# A minibinder at the helix and strand edge of a LysR substrate-binding protein

The starting design was a 72-residue minibinder with three helices and a terminal strand. It lay against a LysR family transcriptional regulator substrate-binding protein from Veillonella, its helices gathered around the target's C-terminal helix and its strand paired with one of the target's own.

Target sequence, possibly a single domain: MHQRVKKIFLRSEPICLVTSKHCNCNRLASIPQIRYTTDPSLYAIMDTWWEQNYTTPPNSGLYLDTMETCRRFIQKNLGWSILPYTGLEYFADDIRIEPLYWNDGIAIERETNLYYHPHKPQRKAVQAFIDYVQQHI

Starting binder sequence: DVERELDEAAAKPNFEGDDEDLAQFKRMLRRARRRKKRAGKSGLTVDDLVAVFSDFVKLNPSYEGLVVIASQ

The two are predicted to dock like this:
């Protein structure tokens, strides 16, 4: 018997170019790129998008441990980055948020999913959450 | 109401500590709702619920291997 993990879609969110509103930036390649620890798929998005839009490497700026720190550094005009939309709306007064597209015009998005084993007993909180999201998403 | 719907979905505990765990998740939701209200926003969205539940799972290591929340 093949035990399959069940996947539940939770959300899809735009991937965005994020710069400071206080940045006097005419050319993105001259401004430090901030990178942060994340999954390989987001790194691939960053690298592929850059390659589709530029012929030189980005200005290698800072490497940070979290997206939260990255957002705060951009807020302080210390560089730009590519980030998922979640969390950016709370900084809107200080940052510029631009959804990204591939060169064929398709929006770049990141899907978040929940995975669980449906045939095993579930903890009460897990089952309640799953039932709720399946009713409202 | 999210808390009432969660209670209705979780009518029977399966494990020791299930009621306490659900209560913890609900407290985290109330805290998130208060933070949004102080920021001039109203109502928890599904996205807020997802973020809170993700944090809840991280705070409870016994849930590792039972449920995974991942992005791609």
């Amino acid at each position: 018997m093949h035990q399959r993990v069940k996947k539940i879609f939770l959300r899809s969110e735009p991937i965005c170019l994020v710069t400071s509103k206080h940045c006097n930036c005419n050319r993105l390649a001259s401004i430090p790129q901030i990178r942060y620890t994340t999954d390989p798929s987001l790194y691939a998005i960053m690298d592929t998008w850059w390659e589709q839009n530029y012929t030189t490497p980005p200005n290698s700026g800072l490497y940070l441990d979290t997206m939260e720190t990255c957002r705060r550094f951009i807020q302080k005009n210390l560089g730009w980055s590519i980030l998922p939309y979640t969390g950016l709306e709370y900084f809107a007064d200080d940052i510029r948020i631009e959804p990204l597209y591939w060169n064929d015009g398709i929006a770049i998005e990141r899907e978040t999913n929940l995975y669980y084993h449906p045939h095993k007993p579930q903890r009460k909180a897990v089952q309640a959450f799953i039932d709720y999201v399946q009713q409202h998403i | 109401d999210v808390e009432r719907e969660l209670d209705e979905a979780a009518a029977k505990p399966n494990f020791e500590g299930d009621d306490e765990d659900l209560a913890q998740f609900k407290r985290m939701l109330r805290r998130a709702r208060r933070r949004k209200k102080r920021a001039g926003k109203s109502g928890l969205t599904v996205d807020d619920l997802v973020a809170v539940f993700s944090d809840f799972v991280k705070l409870n290591p016994s849930y590792e291997g039972l449920v995974v929340i991942a992005s791609q």

Binder Leu22, Leu49, Phe53 and Phe56 covered a nonpolar surface formed by target Ala125, Val126, Phe129 and Tyr132. Nearby, binder Asp18, Asp19 and Asp21 made salt bridges with target Arg123 and Lys124. The backbone of binder Val68, Ala70 and Gln72 hydrogen-bonded to that of target Tyr115, Asn113 and Glu111, respectively.

All structures and binding effects described here were predicted by computation, not measured in experiments. Each candidate was made from, and compared with, the best design up to that point, called the parent. Replacements always refer to the binder.

## Helix 3 and the preceding loop

The first candidate carried Phe53Ile, at a helix 3 position whose ring rested on target Val126 and Phe129. The modelled interface deteriorated sharply, and the replacement was discarded. No binding arrangement could be predicted with confidence. Isoleucine is hydrophobic but shorter and branched near the backbone, which suggested that this surface needed the reach and flat face of a ring.

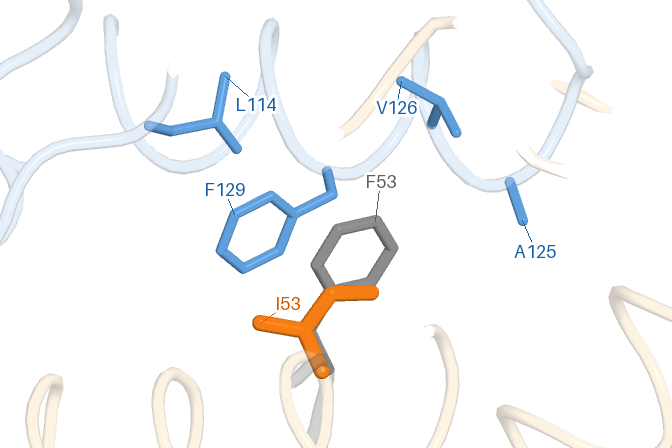
Phe53Ile laid onto the parent's pose near target Leu114, Ala125, Val126 and Phe129, with the old side chain gray, the new one orange and target residues blue. These views use one predicted model apiece and draw its polar contacts as dashes; a bond that most other predictions lack is treated as absent in the text.

Lys41Val and Phe56Tyr were introduced together. The loop lysine had touched target Tyr90, and the helix 3 phenylalanine had covered target Ala125. Predicted binding was essentially unchanged, so the parent stayed. Val41 found no consistent partner, while Tyr56 still lay on Ala125. The Tyr90 contact appeared dispensable, although offsetting effects of the two replacements could not be excluded.

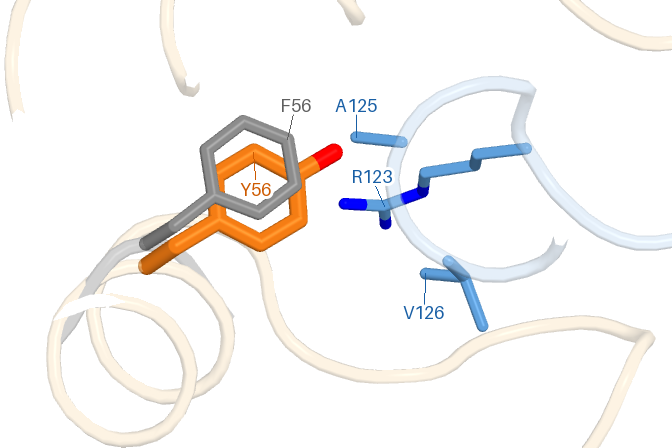
Phe56Tyr near target Arg123, Ala125 and Val126, with the parent laid onto the candidate's pose.

Asp47Glu lengthened an acidic side chain in helix 3 that had only grazed target Arg11. The calculation favored this candidate, and it became the parent. Glu47 formed a salt bridge with Arg11, probably because the extra methylene brought its carboxylate within reach. Other contacts also moved: binder Leu29 met target Tyr132, and binder Val46 traded target Ile137 for His136.

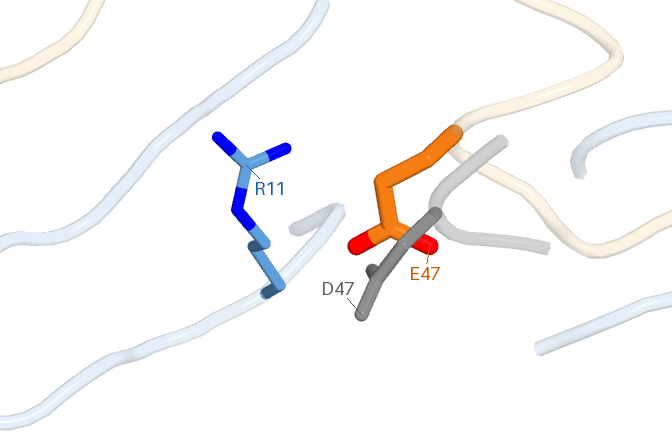
Asp47Glu beside target Arg11.

## The terminal strand and its approach

Ala70Val enlarged a strand residue whose backbone was hydrogen-bonded to target Asn113. The result was a predicted loss, and the parent was retained. Val70 kept the backbone pairing and added packing on target Tyr115, but binder Tyr63 lost its hydrogen bond to target Arg123 and binder Val67 left target Phe129. Valine generally suits strands, so the cost may have lain in these adjustments elsewhere.

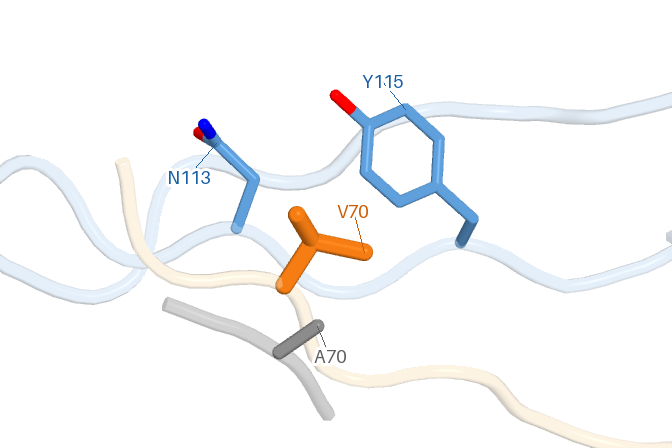
Ala70Val beside target Asn113 and Tyr115.

In the loop leading to the strand, Leu66Gln replaced a side chain that lay against target Arg123 and Val126. The calculation showed no clear preference, and the replacement was not kept. Gln66 touched Val126 alone. The backbone of binder Ser62 gained a hydrogen bond to Arg123 while binder Asp18 lost its salt bridge there, possibly an even exchange.

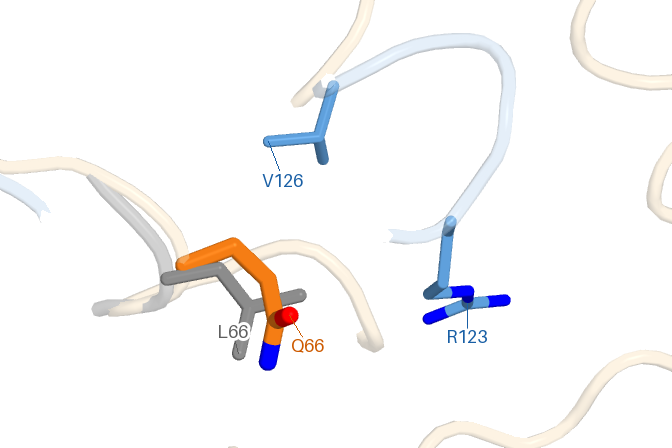
Leu66Gln near target Arg123 and Val126.

## Helical surfaces and the strand edge

Glu3Arg reversed a charge in helix 1, where the glutamate had leaned on target Val5. The modelled interface held level, leaving the parent in place. Arg3 hydrogen-bonded to the backbone of target Gln3. Either charge seemed acceptable beside the target's N-terminus.

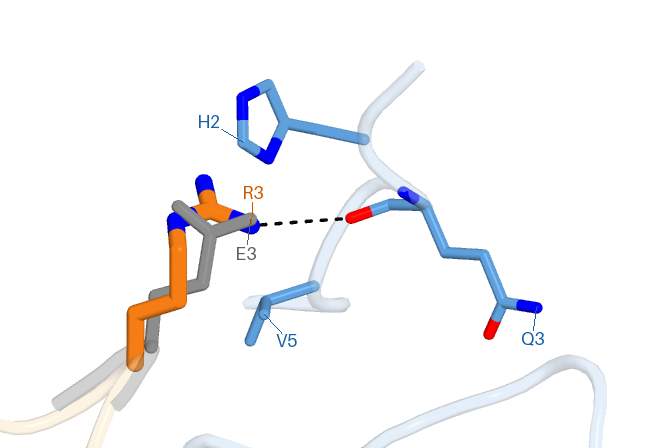
Glu3Arg near target His2, Gln3 and Val5.

The next candidate combined Phe56Glu, at the ring covering target Ala125, with Ala70Leu, at the strand position paired with target Asn113. It was expected to be a much weaker binder and was set aside. The prediction yielded no reliable placement on the target. A carboxylate against a nonpolar patch could have been costly, as could a bulkier strand residue, but the two effects were not separated.

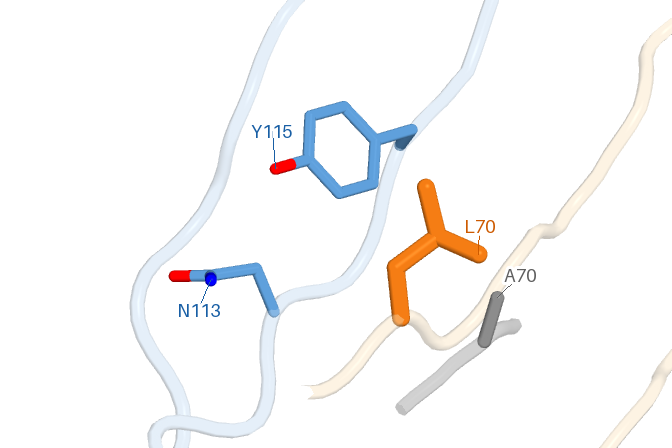
Ala70Leu with target Asn113 and Tyr115.

Arg33Lys exchanged basic residues at a helix 2 position with no lasting target contact. Neither a gain nor a loss was predicted, and the parent remained. Lys33 likewise stayed clear of the target, consistent with a position that mattered little to recognition.

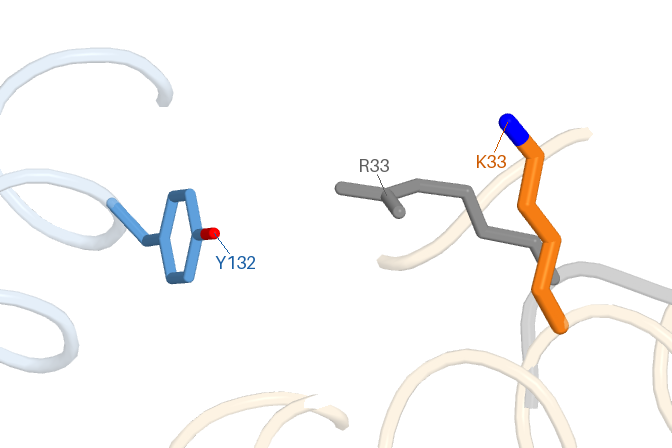
Arg33Lys with target Tyr132.

Val46Lys was paired with Phe53Ile in helix 3. In the parent, the valine touched target His136 and the phenylalanine touched target Val126 and Phe129. A large predicted loss ruled the pair out. The binder shifted, with Lys46 hydrogen-bonding to the backbone of target Ile137 and Ile53 lying against target Phe129, Val133 and Ile137. Binder Asp18 and Leu22 lost their contacts with target Lys124. Since Phe53Ile had been strongly disfavored alone, it may have been sufficient cause, and the effect of Lys46 remained unknown.

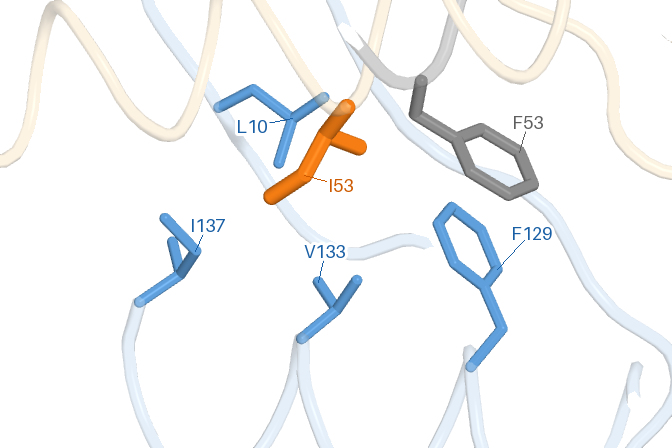
Phe53Ile near target Leu10, Phe129, Val133 and Ile137, with the parent laid onto the candidate's pose.

## Around target Arg123 and His117

Asp21Ser removed a helix 2 carboxylate that formed a salt bridge with target Arg123. Expected binding stayed about the same, and the aspartate was retained. Ser21 merely brushed target Arg123 and Ala125. The bridge may have been partly redundant, because binder Asp18 also paired with that arginine.

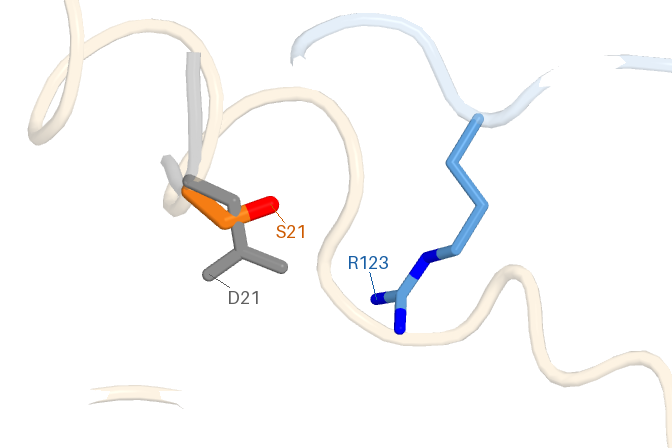
Asp21Ser beside target Arg123.

Leu66Phe put a ring in place of the loop leucine that contacted target Arg123 and Val126. The calculation was indifferent, so the parent stood. Phe66 touched the same residues. Together with the glutamine result, this suggested a site tolerant of both size and polarity.

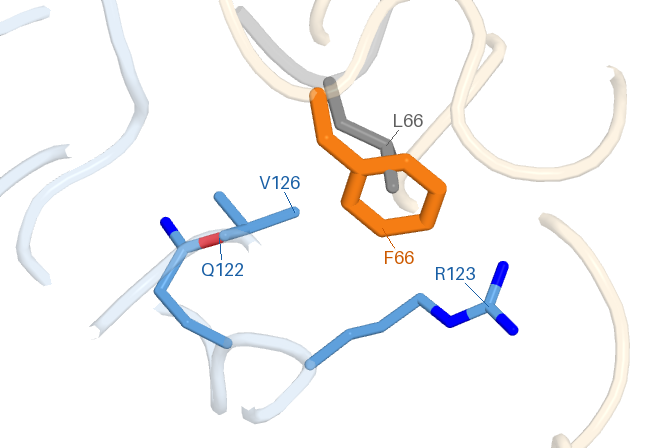
Leu66Phe near target Gln122, Arg123 and Val126.

Asp7Glu extended a helix 1 side chain that hydrogen-bonded to target His117. No appreciable change was predicted, and it was not adopted. Glu7 made only glancing contact with the histidine, implying that the hydrogen bond had contributed little.

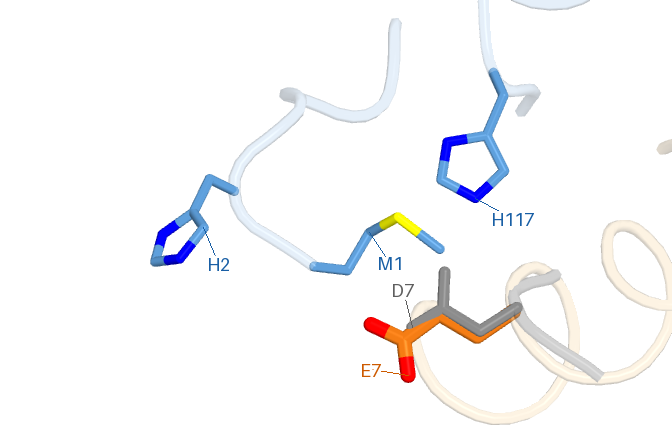
Asp7Glu near target Met1, His2 and His117.

## The face around target Phe129

Leu49Met and Phe53Tyr altered helix 3 together. The leucine had contacted target Tyr132, Val133 and His136, and the phenylalanine target Val126 and Phe129. This candidate was on a par with the parent in the calculation and went no further. Met49 kept Tyr132 and His136, while Tyr53 kept Phe129. The contrast with isoleucine supported a preference for an aromatic ring at position 53.

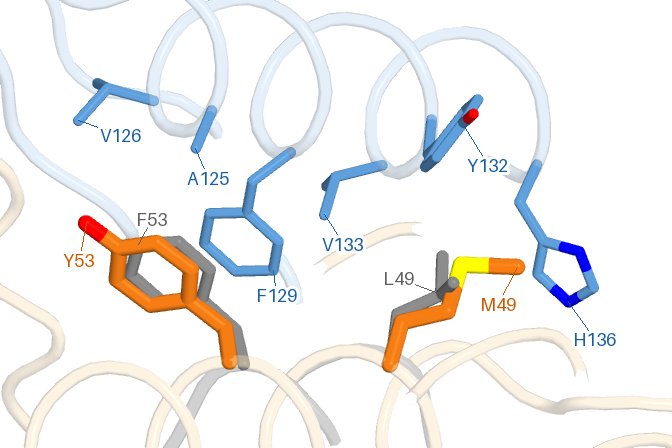
Leu49Met and Phe53Tyr among target Val126, Phe129, Tyr132, Val133 and His136.

Phe25Met was then combined with Ala70Val. The helix 2 phenylalanine had rested on target Ala128, Phe129 and Tyr132, and the strand alanine had paired with target Asn113. The modelled interface improved, and both replacements passed into a new parent.

Met25 lay on target Ala125 and Phe129, while Val70 kept its backbone pairing and touched target Tyr115. Binder Leu29 gained contact with Phe129, binder Leu44 settled on Tyr132, and contacts with target His136 fell away. Flexible methionine may have let the helices seat differently. Ala70Val alone had been disfavored in the same parent, which pointed to a role for Met25, but whether methionine helped independently or only alongside valine was untested.

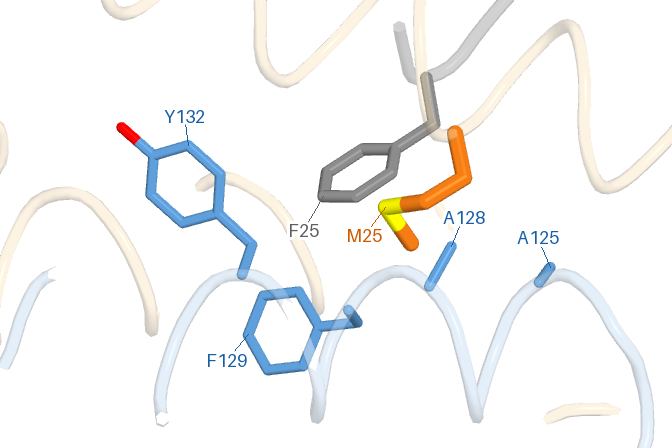
Phe25Met among target Ala125, Ala128, Phe129 and Tyr132.

## Opposite target Arg11

Glu47Tyr substituted an aromatic residue for the helix 3 glutamate bridged to target Arg11. The calculation strongly disfavored it, and the glutamate stayed. Tyr47 packed against the arginine, but the binder moved, and its Leu29 lost target Phe129 and Tyr132. A ring apparently could not stand in for the charge pair.

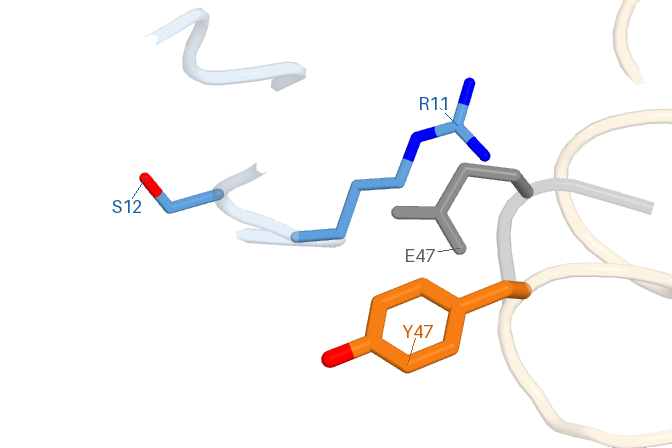
Glu47Tyr near target Arg11 and Ser12, with the parent laid onto the candidate's pose.

Glu47Leu placed an aliphatic side chain at the same salt bridge to target Arg11. The predicted loss was large, and the parent was kept. Leu47 touched the arginine in a displaced complex, in which binder Met25 and Leu29 left target Phe129 and binder Asp19 lost its bridge to target Lys124. The series suggested that a carboxylate with enough reach helped hold the whole binder in position.

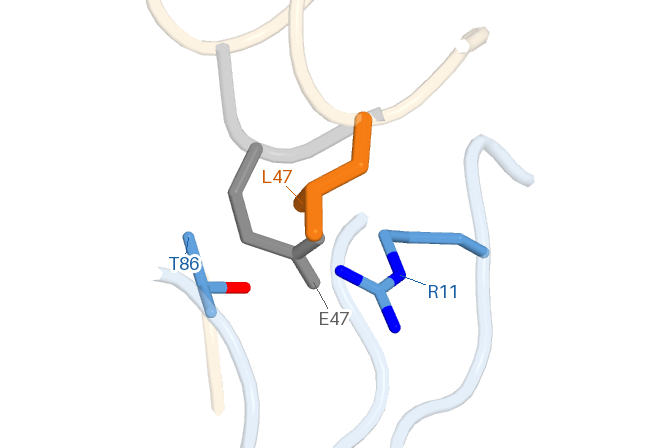
Glu47Leu near target Arg11 and Thr86, with the parent laid onto the candidate's pose.

## The loop beside target Val126

Leu66Gln was revisited in the parent containing Met25 and Val70, where the leucine touched only target Val126. This candidate was expected to be a stronger binder, and the replacement was carried forward. Gln66 still lay on Val126. Binder Val67 gained contact with target Ile130, and binder Leu6 and Asp7 made new contacts with target His117. The glutamine's own contacts did not explain the gain, which, given its earlier neutral result, seemed to depend on the surrounding design.

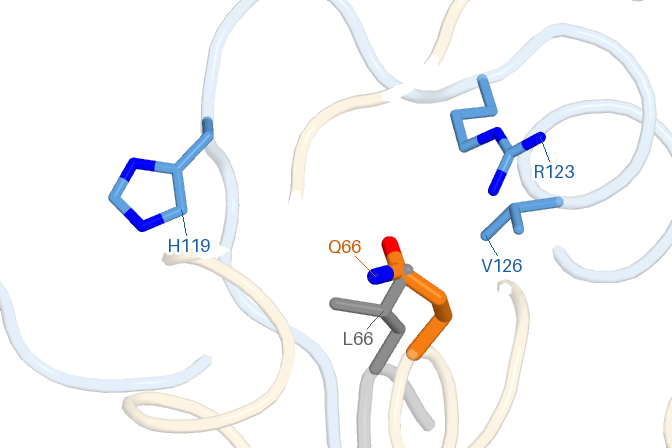
Leu66Gln near target His119, Arg123 and Val126.

## The assembled interface

That candidate was the best overall, carrying Phe25Met, Asp47Glu, Leu66Gln and Ala70Val. Its interface was modelled with confidence and represented a large predicted gain over the starting design.

Final binder sequence: DVERELDEAAAKPNFEGDDEDLAQMKRMLRRARRRKKRAGKSGLTVEDLVAVFSDFVKLNPSYEGQVVIVSQ

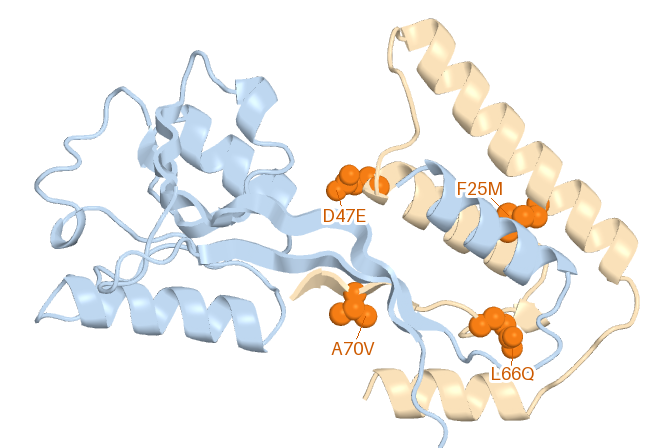
The final complex, with the target pale blue, the binder pale orange and side chains that differ from the start shown as orange spheres.

## What the target asked of a binder

The predictions favored a nonpolar cover over target Ala125, Val126, Phe129 and Tyr132. Binder position 53 did best with an aromatic ring, supported by hydrophobic side chains at 25, 29, 49 and 56. Opposite target Arg11, they favored glutamate at binder position 47 over the shorter aspartate and, by a wide margin, over tyrosine or leucine.

The best model also retained binder acids at 18, 19 and 21 against target Arg123 and Lys124, although Asp21 could be spared. Backbone pairing through binder positions 68, 70 and 72 secured the target's strand edge. Valine at 70 was favored only together with Met25, and glutamine at 66 only once both were present. Binder positions 3, 7 and 33 tolerated the replacements tried.

The changes to avoid, according to the calculations, were isoleucine at 53, an uncharged hydrophobic residue at 47, and the combination of glutamate at 56 with leucine at 70.